# Redesigning a nanobody against a HicB-like antitoxin

The starting design was a 126-residue nanobody modelled on a HicB-like antitoxin domain-containing protein from Secundilactobacillus oryzae. All structures and outcomes here were computed, and no affinity was measured.

Target: MNTDLVSYPALFTPIANEHFLVSFPDIPGAFATANNLQDAFSVAVNTLGTLATKEKELPAPSALSCPQIELDGSMTVLITADVSNIKSPPNKKGF

Starting nanobody: QVQLQESGGGLVQAGGSLRLSCAASGGKPPLGYMAWFRQAPGKAREFAAGINVAFGIADYEDSVKGRFTISRDNAKNTMYLQMNSLKPEDTAVYYCAAGKVYIESLYRREDGMDYWGKGTQVTVSS

Computed backbone of the complex, before any changes:
Amino acid sequence: MNTDLVSYPALFTPIANEHFLVSFPDIPGAFATANNLQDAFSVAVNTLGTLATKEKELPAPSALSCPQIELDGSMTVLITADVSNIKSPPNKKGF
Amino acid sequence: QVQLQESGGGLVQAGGSLRLSCAASGGKPPLGYMAWFRQAPGKAREFAAGINVAFGIADYEDSVKGRFTISRDNAKNTMYLQMNSLKPEDTAVYYCAAGKVYIESLYRREDGMDYWGKGTQVTVSS
């Protein structure tokens, strides 16, 4: 059983109503929202998994050795997702 | 599991108006994108209008621009489609759809959507 882990820096950006925008600087043109900081970590893992499913190929990740917090409250953290089952080759039969 | 429920469909004469609603419930994670697709008889289901959740930015298929307006009530987690100046060619089943993540290359495409409603019939008579 192969385990495929992907790790990317995620950017949590505060937005209105204490929500967060969840984005990945290395994977432009995609984002999700989270209801609070506690949610943002779960949303980030799910977002990375979704992107691995829907994109043909992800760009190479940047290195991030420790979390960073900016003056505006934005945070960069390393997010790791297990994509082992997502990369299974589906055979397109019927639908 | 996110559940999408459409309402507001019906029969209307050409030139008339309808307002569709789509309520989203049961979601974790939050939705990043919501859209309306429509399927006319004998045709493929196609994008009509969409709105991203974070910024409220709307996008429209060319044939509905200026006649349809999409909006979202953040407090109610509900999307609306105001359809004005309706034409017989607008007759279709209208589906609410949503994606967990806004993806710029996929937001107009069926395979970019993660959740679908059951659809509501809109019939525009001459």
């Amino acid at each position: 059983m192969n385990t495929d882990l992907v790790s990317y820096p995620a950017l949590f950006t505060p937005i209105a109503n204490e929500h967060f925008l969840v984005s990945f600087p290395d994977i432009p043109g995609a984002f999700a929202t989270a209801n609070n900081l506690q949610d943002a970590f779960s949303v980030a893992v799910n977002t990375l998994g979704t992107l691995a499913t829907k994109e043909k190929e992800l760009p190479a990740p940047s290195a991030l050795s420790c979390p960073q917090i900016e003056l505006d409250g934005s945070m960069t953290v390393l997010i790791t997702a297990d994509v082992s089952n997502i990369k299974s080759p589906p055979n397109k039969k019927g639908f | 599991q996110v559940q999408l429920q459409e309402s507001g469909g019906g029969l209307v004469q050409a030139g008339g108006s309808l307002r569709l609603s789509c309520a989203a419930s049961g979601g974790k994670p939050p939705l990043g994108y919501m859209a309306w697709f429509r399927q006319a008889p004998g045709k493929a289901r196609e994008f009509a209008a969409g709105i991203n959740v974070a910024f409220g930015i709307a996008d429209y298929e060319d044939s509905v621009k200026g006649r349809f307006t999409i909006s979202r009530d953040n407090a109610k987690n509900t999307m609306y489609l105001q359809m004005n100046s309706l034409k017989p060619e607008d007759t279709a089943v209208y589906y609410c759809a949503a994606g967990k993540v806004y993806i710029e290359s996929l937001y107009r495409r069926e395979d970019g959507m993660d959740y679908w409603g059951k659809g509501t019939q809109v019939t525009v008579s001459s």

Numbering runs sequentially along each chain, not by an antibody scheme.

The nanobody sat across a strand and a helix of the target. From CDR1, Pro30 rested on target Thr33. From CDR2, Asn52, Ala54 and Phe55 gathered around target Phe31, with Phe55 also reaching target Leu21.

In CDR3, Tyr102 and Glu104 formed backbone-to-backbone hydrogen bonds with target Phe31 and Gly29, respectively. Val101 lay against the target helix at Thr47 and Thr50, and Ile103 at Leu51 and Lys54. That lysine also met the nanobody's Leu106, Asp111 and Asp114, the last through a salt bridge.

## Trial 1: Asn52→His + Tyr102→Met

This pair was a poorer predicted binder than the start. Both new residues still touched target Phe31 and the backbone bond at 102 survived, but the nanobody's Ala54 lost contact with that ring. Methionine may have covered it less well than tyrosine, though histidine could equally have been responsible.

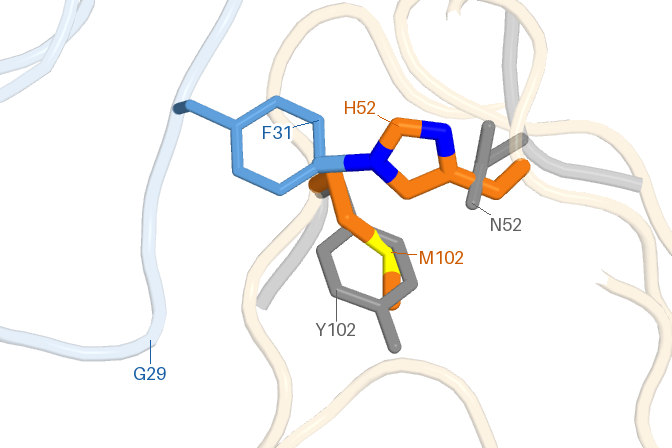
Tyr102→Met and Asn52→His near target Gly29 and Phe31, with old side chains gray, new ones orange and target residues blue. The close-ups each come from a single predicted structure, whose polar contacts are dashed; the text goes by what most predictions agree on, which may be fewer bonds.

## Trial 2: Pro29→Gln

The modelled interaction got stronger, making this design the current lead. Proline at this CDR1 position had made no consistent contact, whereas glutamine reached Val43 on the target helix. Neighboring Pro30 added contact with target Asn35, although Ala54 slipped off target Phe31. A longer side chain and freer backbone plausibly let the loop settle closer.

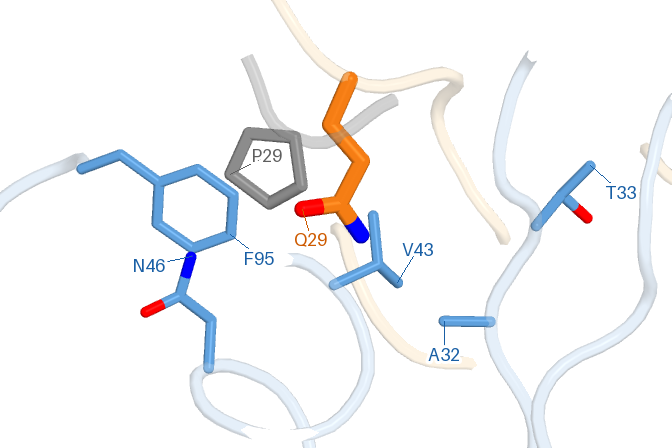
Pro29→Gln with target Ala32, Thr33, Val43, Asn46 and Phe95.

## Trial 3: Pro30→His

Histidine underperformed the current lead in silico. It hydrogen-bonded to target Asp39 but gave up proline's packing on target Thr33 and Asn35. Ala54 returned to target Phe31, while Gln29 left target Val43. The new polar bond apparently did not repay the lost CDR1 fit.

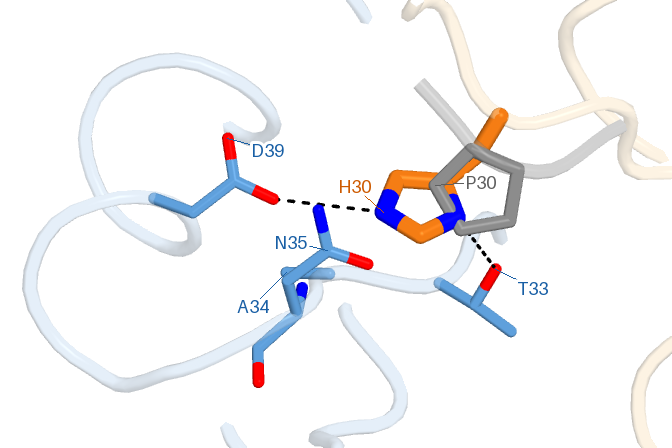
Pro30→His beside target Thr33, Ala34, Asn35 and Asp39.

## Trial 4: Pro30→Lys

This design was expected to be a much weaker binder. Lysine kept the contact with target Thr33 and lost the one with target Asn35. That alone seems little for so large a drop, so proline's rigid ring may also have been shaping the loop.

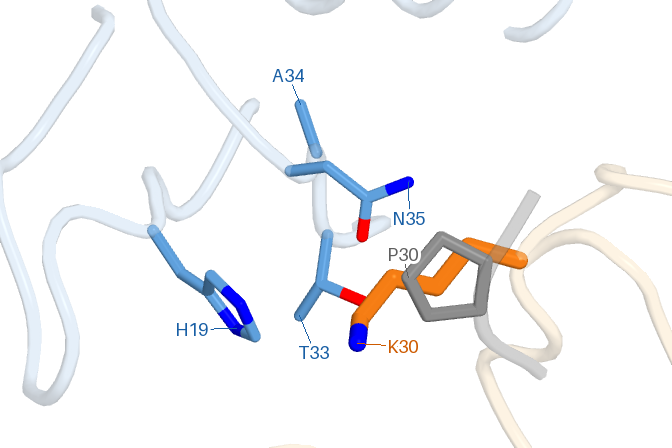
Pro30→Lys with target His19, Thr33, Ala34 and Asn35.

## Trial 5: Gly32→Ser + Ala54→Val

The pair was computed to be favorable and became the current lead. In CDR1, where glycine had made no lasting contact, Ser32 touched target Phe31 and hydrogen-bonded to the backbone of target Thr33. Pro30 gained a backbone hydrogen bond to that threonine too.

In CDR2, alanine had only grazed the target, but Val54 nestled against its Ile15, Leu21 and Phe31, while Phe55 let go of Leu21. A hydroxyl suits exposed backbone and a branched hydrocarbon suits a greasy patch, so either change could have helped.

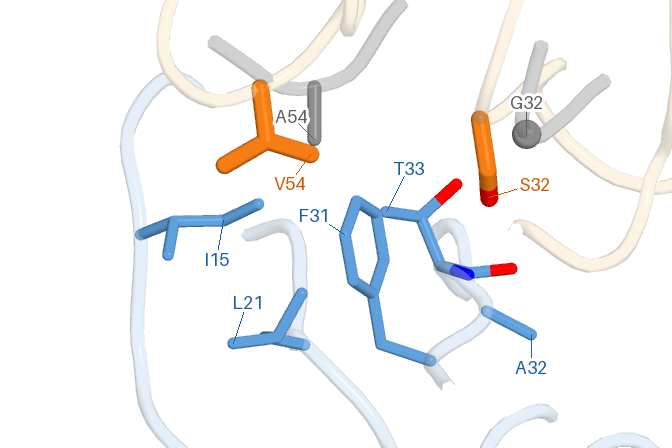
Ala54→Val and Gly32→Ser among target Ile15, Leu21, Phe31, Ala32 and Thr33.

## Trial 6: Tyr102→Phe

Predicted binding was essentially unchanged, and the current lead stayed. Phenylalanine kept both the packing and the backbone bond with target Phe31, suggesting that tyrosine's hydroxyl contributed little.

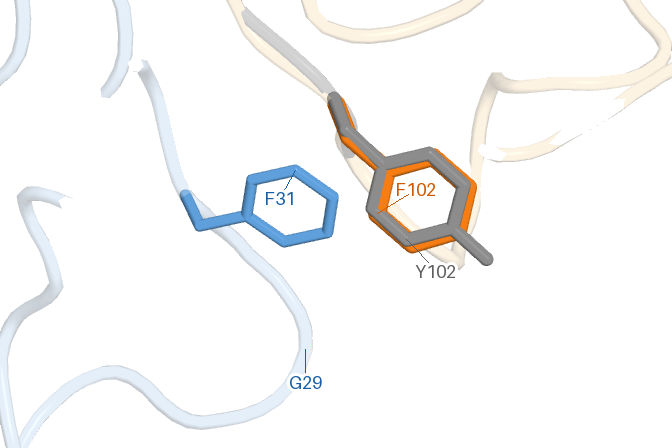
Tyr102→Phe next to target Gly29 and Phe31.

## Trial 7: Leu31→Phe + Val101→Asn

The modelled interaction got much weaker. The nanobody's residue 31 only brushed target Thr33 in either form. Asn101 hydrogen-bonded to target Asn46, Thr47 and Thr50, and nearby CDR3 residues added contacts, including a bond from Ser105 to target Glu55.

However, Ile103 left target Lys54, Ser32 left target Phe31, and Pro30 lost its hydrogen bond. Burying an amide in place of valine may have cost more than its bonds returned, though the two changes were not separated.

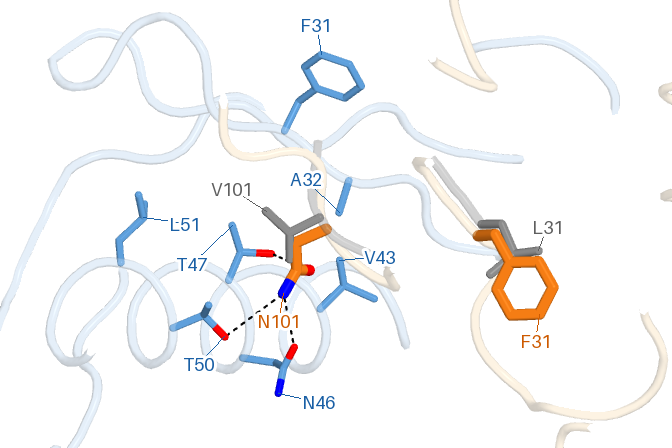
Val101→Asn and Leu31→Phe with target Phe31, Ala32, Val43, Asn46, Thr47, Thr50 and Leu51.

## Trial 8: Pro30→Arg + Leu31→Tyr

This combination was a poorer predicted binder. Tyr31 stayed as marginal as leucine had been. Arginine abandoned proline's contacts along target Thr33, Ala34 and Asn35 and merely skimmed target Asp39. Val54 picked up target Thr33, but Lys28 lost a backbone hydrogen bond to target Asn35 and Gln29 left target Val43. As with the earlier replacements, removing proline seems to have loosened CDR1.

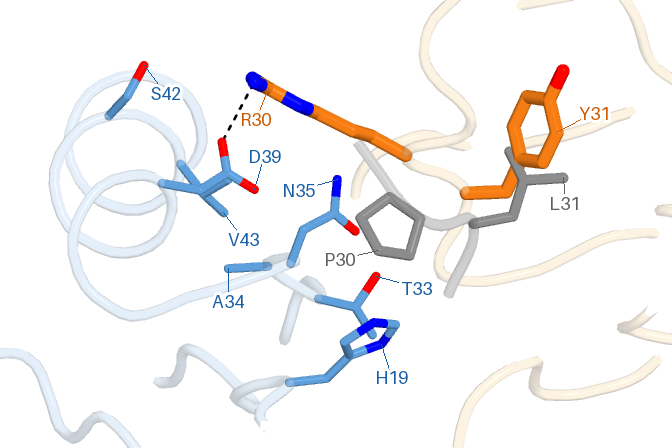
Pro30→Arg and Leu31→Tyr near target His19, Thr33, Ala34, Asn35, Asp39, Ser42 and Val43.

## Trial 9: Lys28→His + Asn52→Glu

These changes were computed to be about neutral and were not kept. His28 preserved the backbone bond to target Asn35, and Glu52 touched target Phe31 as asparagine had. Pro30's hydrogen bond and Phe55's contact with target Phe31 disappeared without an evident net penalty.

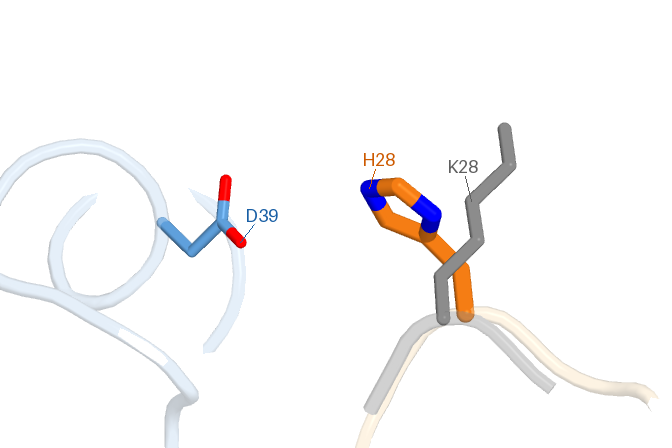
Lys28→His with target Asp39.

## Trial 10: Ser32→Thr + Tyr102→Ser

This design underperformed badly in silico. Thr32 lay against target Phe31, Ala32 and Thr33 but lacked serine's hydrogen bond. Pro30's bond went too, as did Asn52's contact with target Phe31. Ser102 kept the backbone pairing and still touched that ring, though with far less surface than tyrosine. Lost aromatic packing and a disturbed CDR1 were both plausible causes.

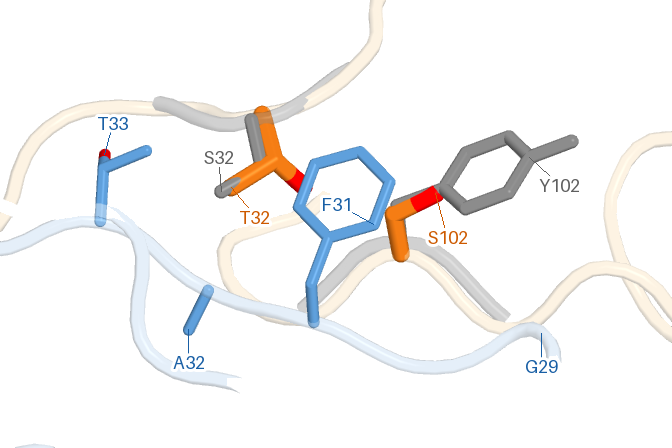
Ser32→Thr and Tyr102→Ser around target Gly29, Phe31, Ala32 and Thr33.

## Trial 11: Val101→Thr + Tyr102→His

The pair was computed to be unfavorable. Threonine resembles valine in shape, yet it made only glancing contacts in place of valine's packing on target Thr47 and Thr50. His102 retained tyrosine's contacts with target Phe31, and Ser105 bonded to target Glu55. Added polarity at either position may have suited these surfaces poorly.

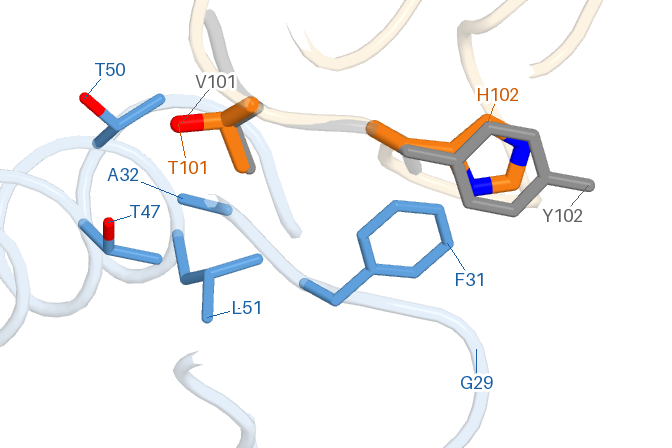
Val101→Thr and Tyr102→His with target Gly29, Phe31, Ala32, Thr47, Thr50 and Leu51.

## Trial 12: Lys100→Leu

The modelled interaction held level, so the current lead remained. Both side chains at this CDR3 position stayed at the fringe of target Phe31 and Ala32. Ser32 gained a hydrogen bond to target Thr33, with no clear benefit.

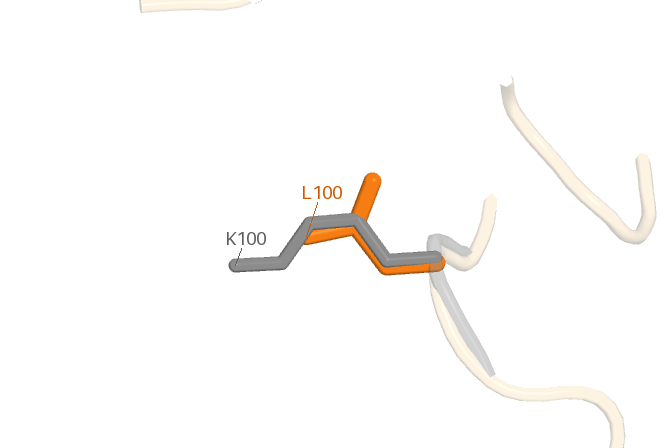
Lys100→Leu, with no target residue near enough to be drawn.

## Trial 13: Asn52→Ile + Lys100→Leu

This design was expected to be a stronger binder and became the current lead. Leu100 again remained peripheral. Ile52 met target Phe31 as asparagine had, but offered hydrocarbon to the ring in place of an amide. The gain came even though Pro30 lost its hydrogen bond and Val54 left target Leu21.

Since Lys100→Leu alone had been neutral, isoleucine probably made the difference, either by itself or in concert with the leucine.

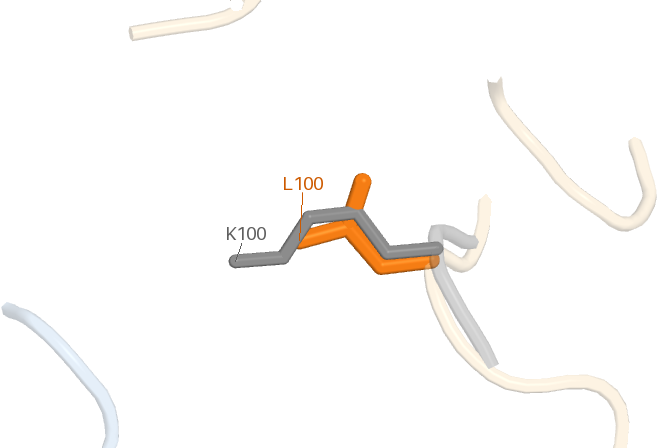
Lys100→Leu, shown without target residues because none lies close enough.

## Trial 14: Val101→Phe

Phenylalanine gave a far poorer predicted binder. It kept valine's contacts with target Thr47 and Thr50 and added target Ala32 and Asn46, while Ser105 bonded to target Glu55. But Ile103 and the Asp114 salt bridge both came off target Lys54, and Ser32 left target Phe31. The ring was probably too bulky, pushing CDR3 out of position.

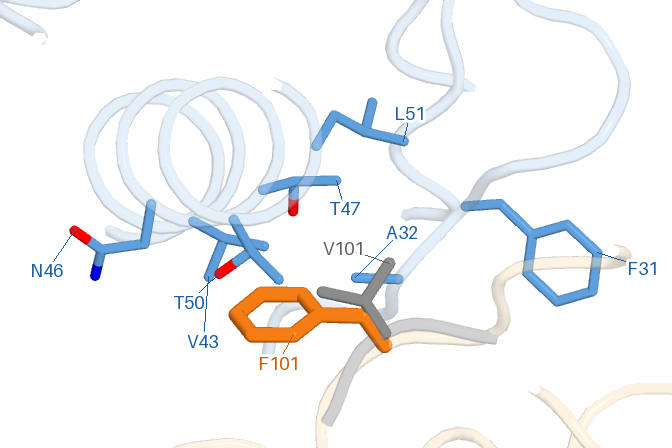
Val101→Phe among target Phe31, Ala32, Val43, Asn46, Thr47, Thr50 and Leu51.

## Trial 15: Glu104→Arg

Reversing this charge made no appreciable difference in silico, and the change was not adopted. Arginine kept the packing and backbone bond with target Gly29, consistent with a position that works mainly through its main chain.

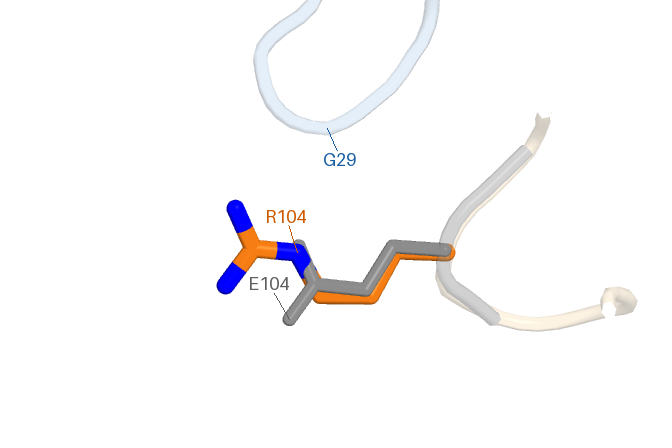
Glu104→Arg beside target Gly29.

## Trial 16: Tyr102→Phe + Glu104→Arg

Together these were computed to be on a par with the current lead, which stayed. Contacts with target Phe31 and Gly29 persisted, and two individually neutral changes showed no sign of cooperating.

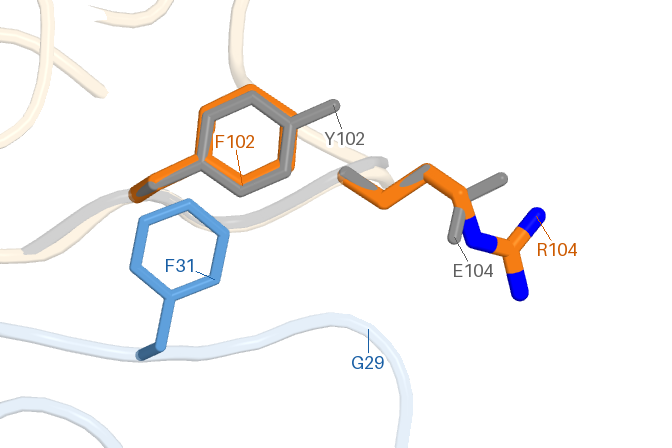
Tyr102→Phe and Glu104→Arg with target Gly29 and Phe31.

## Trial 17: Ile57→Thr + Tyr102→Phe

This design was expected to bind about as well as the current lead and did not replace it. Position 57 in CDR2 had no persistent target contact with either side chain, and Phe102 again stood in for tyrosine against target Phe31.

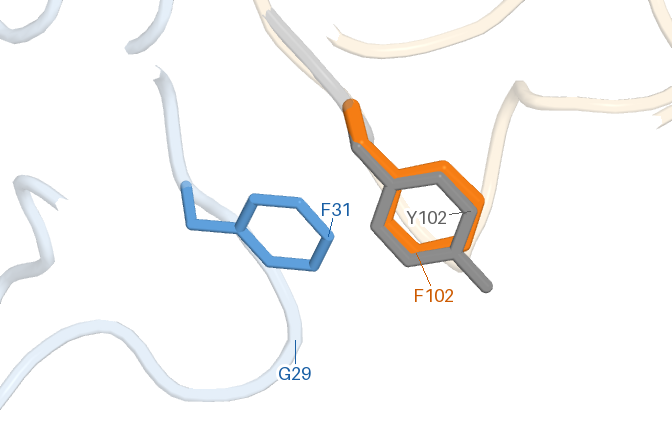
Tyr102→Phe alongside target Gly29 and Phe31.

## The final design and what the target wants

The best design came from trial 13 and carried Pro29→Gln + Gly32→Ser + Asn52→Ile + Ala54→Val + Lys100→Leu. It was a far better predicted binder than the start, with a confidently modelled interface.

Final nanobody: QVQLQESGGGLVQAGGSLRLSCAASGGKQPLSYMAWFRQAPGKAREFAAGIIVVFGIADYEDSVKGRFTISRDNAKNTMYLQMNSLKPEDTAVYYCAAGLVYIESLYRREDGMDYWGKGTQVTVSS

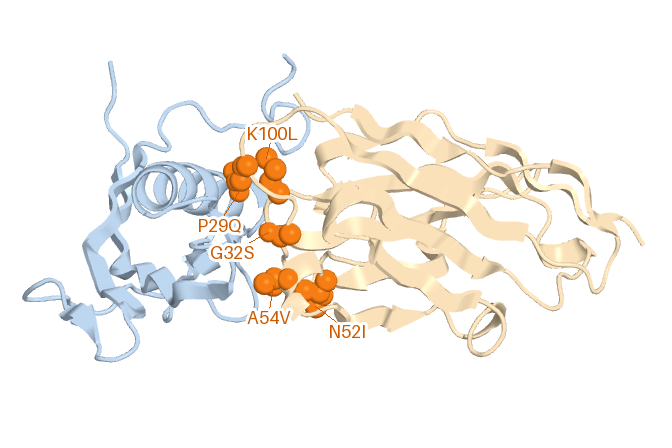
The final complex, with the target pale blue, the nanobody pale orange and side chains that differ from the start as orange spheres.

The predictions favor surrounding target Phe31 with largely nonpolar side chains: the nanobody's Ile52, Val54 and Phe55, plus tyrosine or phenylalanine at 102. In CDR1, they favor Gln29 reaching target Val43, proline at 30 along target Thr33 to Asn35, and a small serine at 32, although Ser32 and Val54 were only introduced together.

In CDR3, they favor compact, nonpolar Val101 against the target helix, with the backbone bonds from 102 and 104 intact and Ile103 and Asp114 still engaging target Lys54. The side chains tried at nanobody positions 28, 57, 100 and 104 appeared to matter little.

The changes to avoid are replacing Pro30 and putting a bulky residue at 101. Polar residues at 101, and methionine, serine or histidine at 102, also look unpromising, though they were only tried in pairs. Extra hydrogen bonds did not improve predicted binding when existing packing was lost along the way.